Side-chain swaps in a minibinder against a Stackebrandtia DUF3263 protein

The target is a DUF3263 domain-containing protein from Stackebrandtia.

Target sequence: MTVSPHTPEPLTTRQRDVLEFEARWYRNAGAKQQAIRDELGLTETRYYQVLAKLVDHPEAARAQPALVSRLRRARERRRAWRGTSDG

Starting binder sequence: PSPEELEIAKKLLQIAGYIDKHIPDSPEIREILLSIEVTLMSIEHGSVPENFTEQFSDPLEVVKERAGEPPYKKLVELFEELEELEKKMNQ

A model of the two together, with the target as the first chain:
């Protein structure tokens, strides 16, 4: 599918569900793993694959600007660490 | 993250840094780097899946075809070390 350069691709249902789930999650990690399976029907690997692609998605940044900003900063920290961990 | 998960994160960063320094860009390398980011994100947000190294299987087959070249041989060895850490985490 081709998207015009002036209209960002809309979020798919899965993308929206993952983004909204991540934005509201604040409980412990074990409960999150089970809820991802129960509420979204996703494995953790698939969930984070979707989330990783959302970090650069313009509609994700529009819908959840604080979350996307935090995810981008975390990615930048990991990238800085890999530059110092090249042993 | 647990001590085991921190070990895995450190190895993933080592692999990504090695790739940045020694391995030319390719579709397989981009897939590996993305999968490293996915795994690091999961560790930061609470857990790593038991079989997370499965993400690397397809692009590593292409890399292994070049394992006669020293930079790619080392890369394969680093992934073998990562697989051992996965086994340790899952025991």
């Amino acid at each position: 599918m081709t998207v015009s350069p002036h209209t960002p691709e809309p979020l798919t249902t899965r993308q929206r569900d993952v983004l909204e789930f991540e934005a509201r999650w604040y409980r412990n990690a074990g409960a999150k793993q089970q809820a991802i399976r129960d509420e979204l029907g996703l494995t953790e690997t698939r969930y984070y694959q979707v989330l990783a692609k959302l970090v650069d998605h313009p509609e994700a940044a529009r819908a959840q600007p604080a979350l996307v900003s935090r995810l981008r900063r975390a990615r930048e920290r990991r990238r800085a660490w890999r530059g110092t961990s090249d042993g | 993250p647990s001590p085991e998960e921190l070990e895995i994160a450190k190895k993933l960063l080592q692999i990504a840094g090695y790739i940045d320094k020694h391995i030319p860009d390719s579709p397989e390398i981009r897939e590996i780097l993305l999968s490293i980011e996915v795994t690091l994100m999961s560790i930061e947000h609470g857990s790593v899946p038991e079989n997370f190294t499965e993400q690397f299987s397809d692009p590593l087959e292409v890399v292994k075809e070049r394992a006669g070249e020293p930079p790619y041989k080392k890369l394969v060895e680093l992934f073998e070390e990562l697989e051992e850490l996965e086994k340790k985490m899952n025991q």

All structures here are computer models, and the effects on binding are predicted from them rather than measured.

The first design is S42Y, in the binder's second helix, where the serine rests against target Y48. The interface after this swap is predicted to be less stable than in the starting binder, which remains the current lead. No reliable pose emerges, so the new contacts are unknown. A tyrosine ring may simply be too large for a spot so close to Y48.

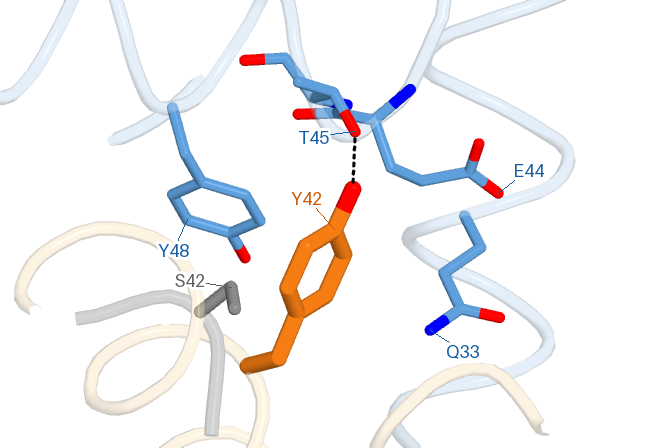
S42Y with target Q33, E44, T45 and Y48, showing the old side chain in gray, the new one in orange and target residues in blue. These views use one predicted model apiece and draw its polar contacts as dashes; the description keeps to bonds found in a majority of the models.

E44Y changes a glutamate in the same helix that lies along target R78 and forms a salt bridge with it. This form of the binder is expected to grip the target less tightly than the current lead. Its placement is uncertain, but tyrosine has no negative charge to offer the arginine, which is a likely cost.

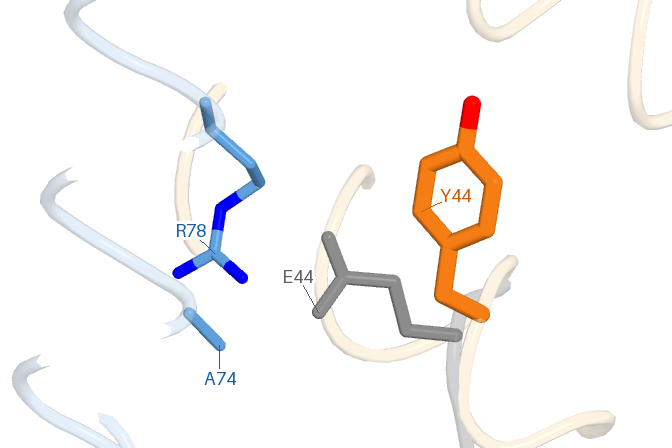
E44Y laid onto the earlier design's pose, with target A74 and R78.

Q55V moves to the third helix, where the glutamine packs against target T45. The variant is predicted to perform worse than the current lead, and its docking is unresolved. Valine is shorter and less comfortable in a helix, so it may fail to reach T45 or may unsettle the local backbone.

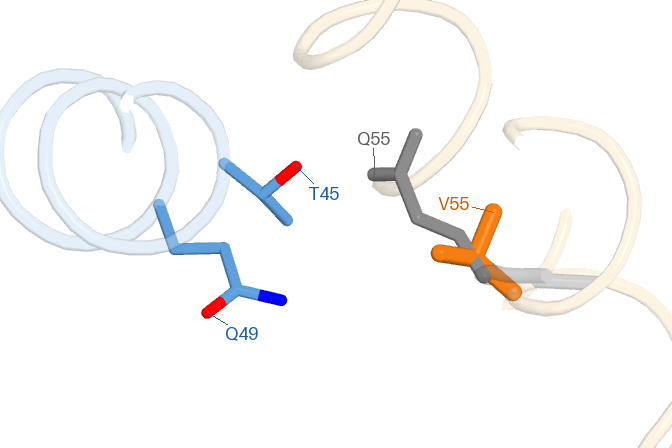
Q55V with target T45 and Q49.

M41F replaces a second-helix methionine that sits against target Y48, L51 and A52. Relative to the current lead, the swap makes the computed interaction weaker. There is no trustworthy pose to inspect. Both residues are hydrophobic, which suggests a problem of shape: methionine can bend to fit among its neighbors, while a rigid ring cannot.

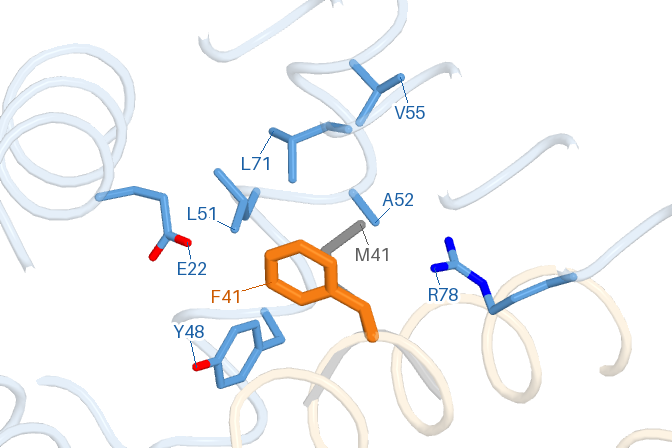
M41F laid onto the earlier design's pose, with target E22, Y48, L51, A52, V55, L71 and R78.

L13F alters the first helix, where the leucine contacts target R78, W81 and R82. Predicted affinity turns out essentially unchanged, and the current lead keeps its leucine. The phenylalanine still packs against R78 and W81 but no longer against R82. The tryptophan and the nonpolar stem of the arginine seem to accept either hydrophobic side chain.

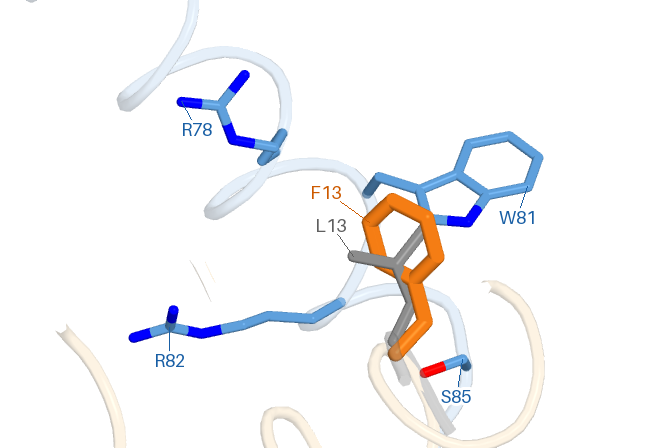
L13F with target R78, W81, R82 and S85.

E44L returns to the binder glutamate that pairs with target R78. The modelled interface is less stable than that of the current lead, and the binder finds no dependable position. Leucine could in principle lie along the arginine's stem, but like tyrosine it cannot form the salt bridge, so the missing charge is the common suspect.

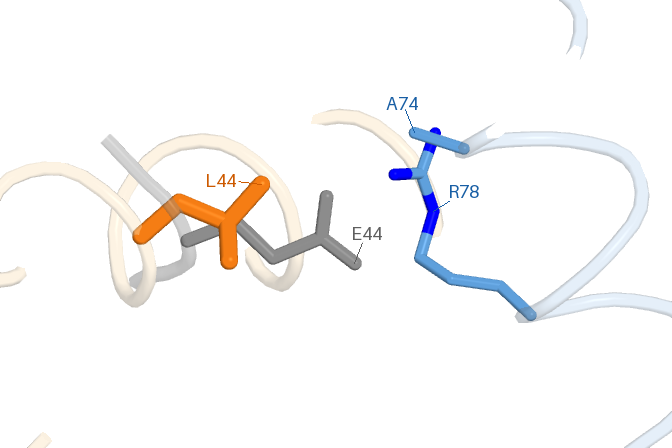
E44L laid onto the earlier design's pose, with target A74 and R78.

S42A removes the hydroxyl from the binder serine beside target Y48. This form is predicted to grip the target more tightly and becomes the current lead. The alanine packs against Y48 just as the serine did. Probably a methyl group suits the aromatic surface better than a hydroxyl that must shed water, and alanine also favors the helix. Taken with S42Y, this points to a small, nonpolar site.

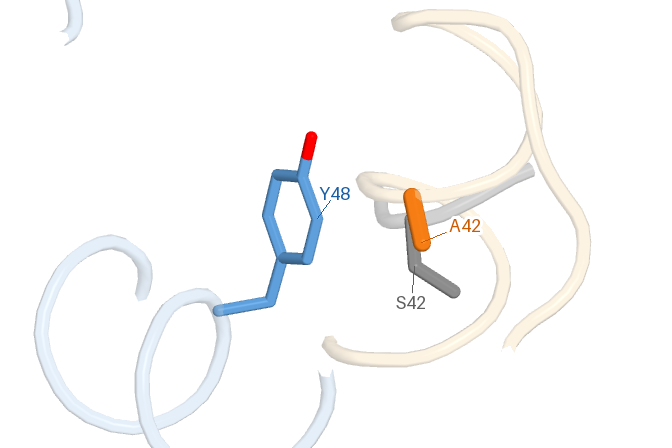
S42A with target Y48.

S26A, made on top of S42A, changes a binder loop residue with no consistent target contact. The variant is expected to perform on par with the current lead and is not kept. The alanine also stays clear of the target, which likely explains the lack of effect.

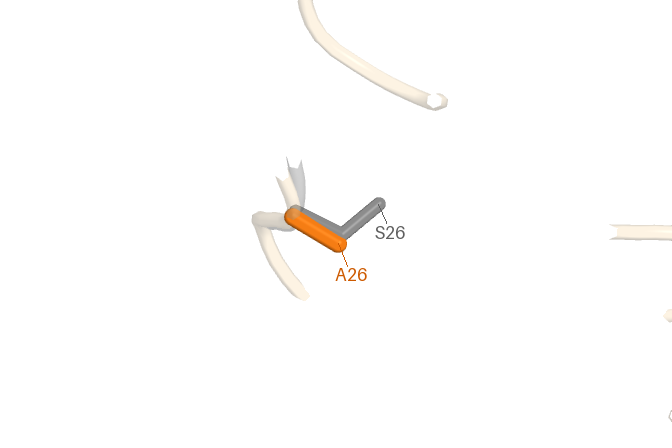
S26A, with no target residue near enough to draw.

E37P replaces a second-helix glutamate that forms a salt bridge with target R78 in the current lead. The swap makes the predicted interaction far weaker, and no credible pose is found. Proline removes the charge and also lacks the backbone NH that a helix needs for hydrogen bonding. It may therefore distort the helix that supplies much of the interface.

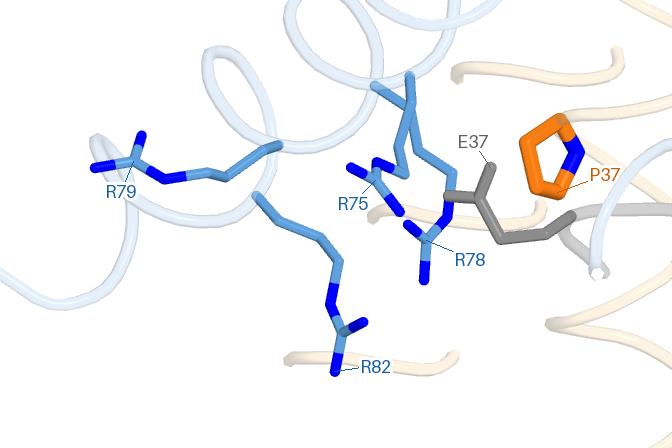
E37P with target R75, R78, R79 and R82.

E44V puts a short, branched side chain in place of the binder's other glutamate paired with target R78. Computed affinity comes out lower than for the current lead, again without a well-defined pose. Tyrosine, leucine and valine differ in size and shape yet all fall short here, which strengthens the inference that the negative charge matters.

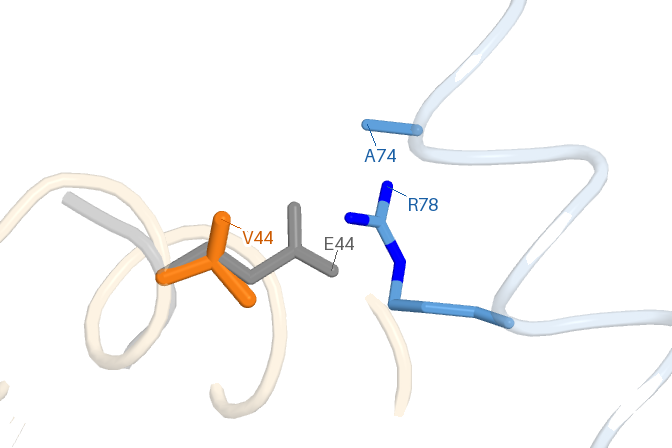
E44V with target A74 and R78.

H45N changes a second-helix histidine that hydrogen-bonds to target E22 and packs against Y48. The interface is predicted to be more stable, and this design, carrying S42A/H45N, becomes the current lead. The asparagine keeps the Y48 contact but hydrogen-bonds to target K32 instead of E22. Its amide oxygen is a natural acceptor for a lysine, and the smaller side chain may fit more easily beside the tyrosine.

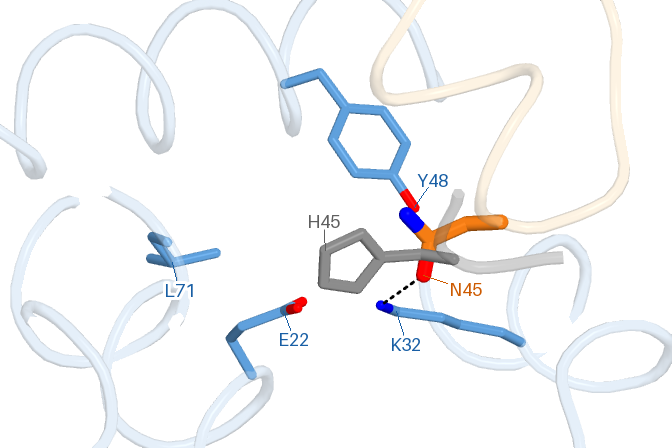
H45N with target E22, K32, Y48 and L71.

G68S adds a side chain at a binder loop position that makes no regular contact with the target. This form is expected to grip about as tightly as the current lead, so the glycine stays. The serine gains no lasting contact either, and the loop appears to tolerate it.

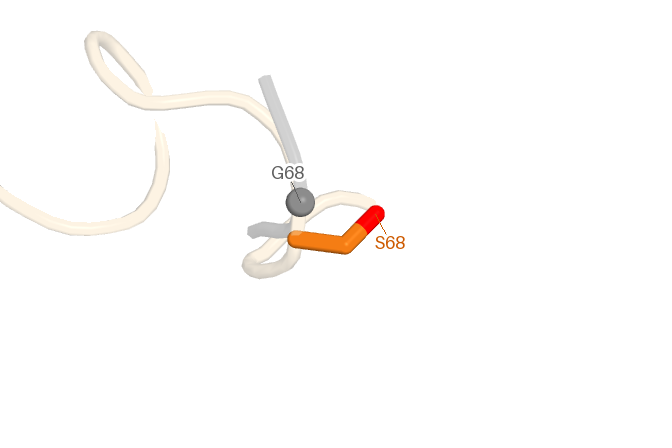
G68S, with no target residue near enough to draw.

D20L replaces a first-helix aspartate that forms a salt bridge with target R82. The variant is predicted to perform worse than the current lead. The leucine only grazes R82, and although binder L13 picks up packing against target R78, that does not compensate. A purely hydrophobic group is probably a poor neighbor for the charged tip of R82.

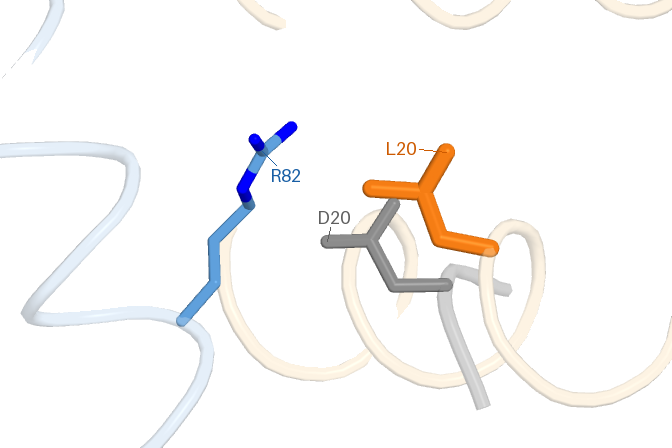
D20L with target R82.

S47G strips the side chain from a serine in the loop after the binder's second helix, which in the current lead lightly touches target Q33 and E44. The swap makes the modelled interaction weaker. The glycine retains only a faint contact with Q33. Such small contact changes hardly explain the result, though losing the hydroxyl or loosening the loop could contribute.

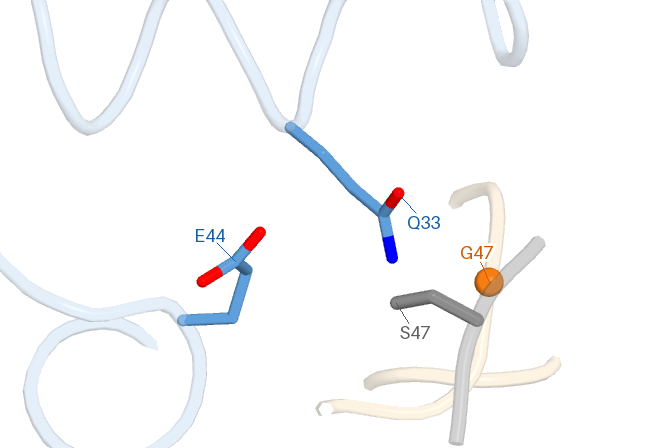
S47G with target Q33 and E44.

E37T revisits the binder glutamate at position 37 and its salt bridge to target R78. Predicted affinity falls below that of the current lead. The binder adopts a different pose, in which the threonine hydrogen-bonds to target K32 and packs against Y48. These contacts belong to another arrangement and are not additions to the existing interface. Since proline also loses ground here, the charge pair plausibly helps hold the helix in place.

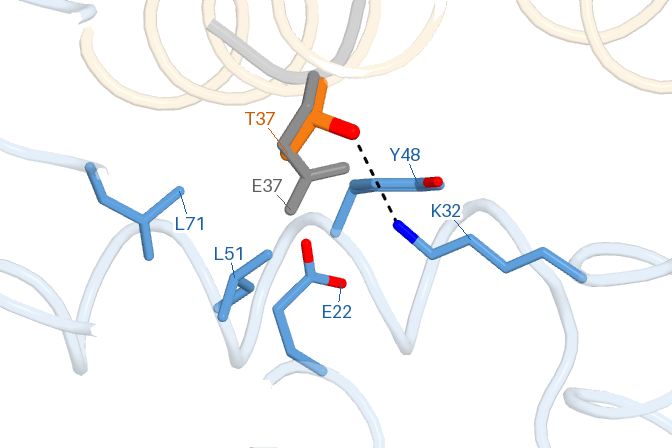
E37T with target E22, K32, Y48, L51 and L71, the old binder laid onto the new pose.

L34F enlarges a second-helix leucine that only just reaches target A52 and K53. The computed interface is more stable, and the design becomes the current lead, now S42A/H45N/L34F. The phenylalanine packs against target Q49, A52 and K53. The ring likely fills space that leucine left open, covering the alanine and the nonpolar parts of the two longer side chains. The same ring is unfavorable at binder position 41, where methionine already packs well.

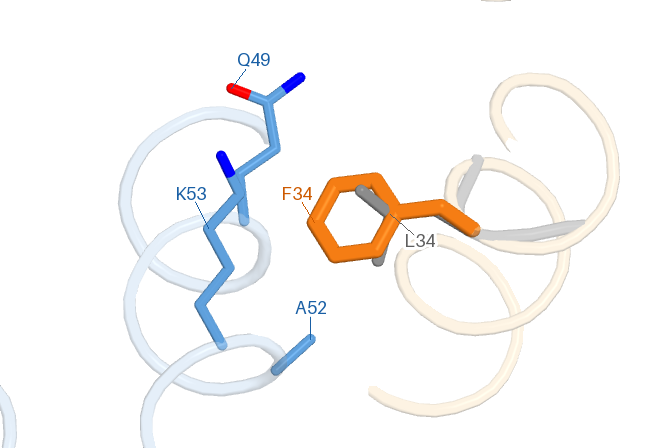
L34F with target Q49, A52 and K53.

K74R exchanges one positive residue for another in the binder's fourth helix, where the lysine has no persistent target contact. This form is predicted to grip just about as tightly as the current lead and is not carried forward. The arginine likewise stays off the interface, so there is little reason for a difference.

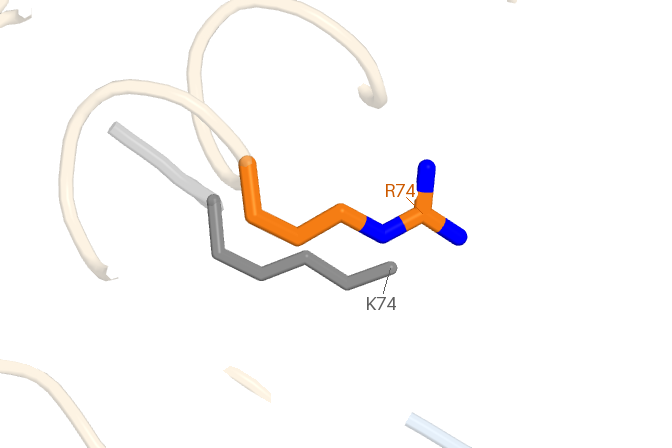
K74R, with no target residue near enough to draw.

D20Q puts a neutral, polar side chain in place of the binder aspartate paired with target R82. The variant is expected to perform on par with the current lead, which keeps D20. The glutamine only brushes R82, and binder L13 loses its packing against that arginine, so the contacts do not account for the even result. Set beside D20L, which was made before F34 was present, it suggests that polarity matters more here than the salt bridge itself.

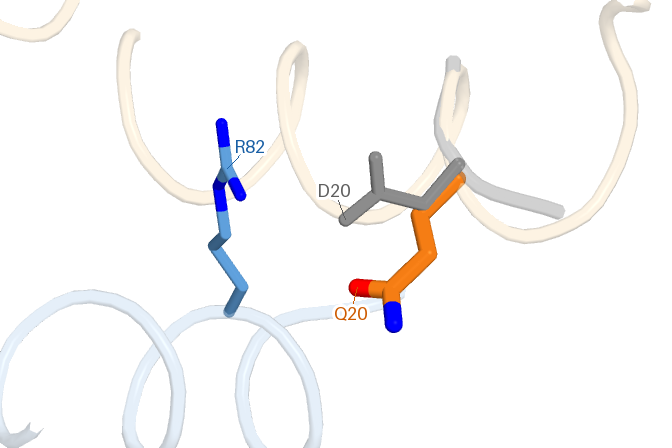
D20Q with target R82.

The best design overall is L34F/S42A/H45N, with all three swaps in the second helix. It is predicted to bind far better than the starting binder, and its interface is modelled with confidence.

Final binder sequence: PSPEELEIAKKLLQIAGYIDKHIPDSPEIREILFSIEVTLMAIENGSVPENFTEQFSDPLEVVKERAGEPPYKKLVELFEELEELEKKMNQ

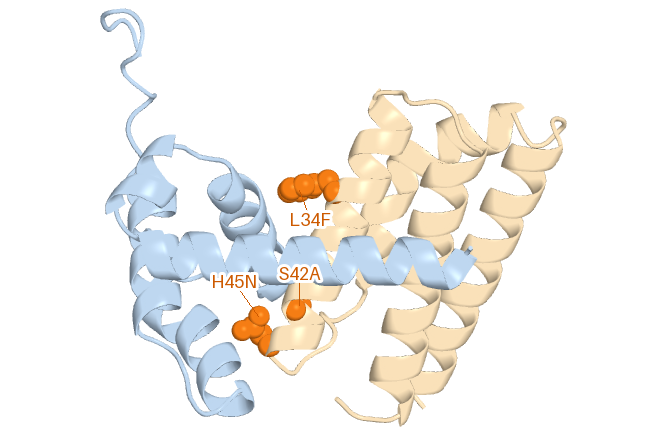
The whole final complex, with the target in pale blue, the binder in pale orange and the side chains that differ from the start as orange spheres.

The predictions favor a binder whose second helix fits closely against the target surface from Y48 to K53. That means an aromatic ring at binder position 34, a flexible methionine at 41, a small alanine at 42 and an asparagine at 45 that can reach target K32. Binder V38 also packs against this surface, though it was never varied.

On target R78, the predictions favor glutamates at binder positions 37 and 44, with L40 packing alongside. Near target W81 and R82, binder position 13 accepts leucine or phenylalanine, and position 20 does best with a polar residue, charged or not. Binder S47, which hydrogen-bonds to target Q33 and E44 in the final model, and binder Q55, against target T45, are worth keeping.

The computed results argue against aromatic bulk at binder positions 41 and 42, loss of charge at 37 or 44, and above all proline at 37. Leucine at 20, glycine at 47 and valine at 55 are also disfavored, while the swaps away from the interface, at 26, 68 and 74, bring no predicted gain.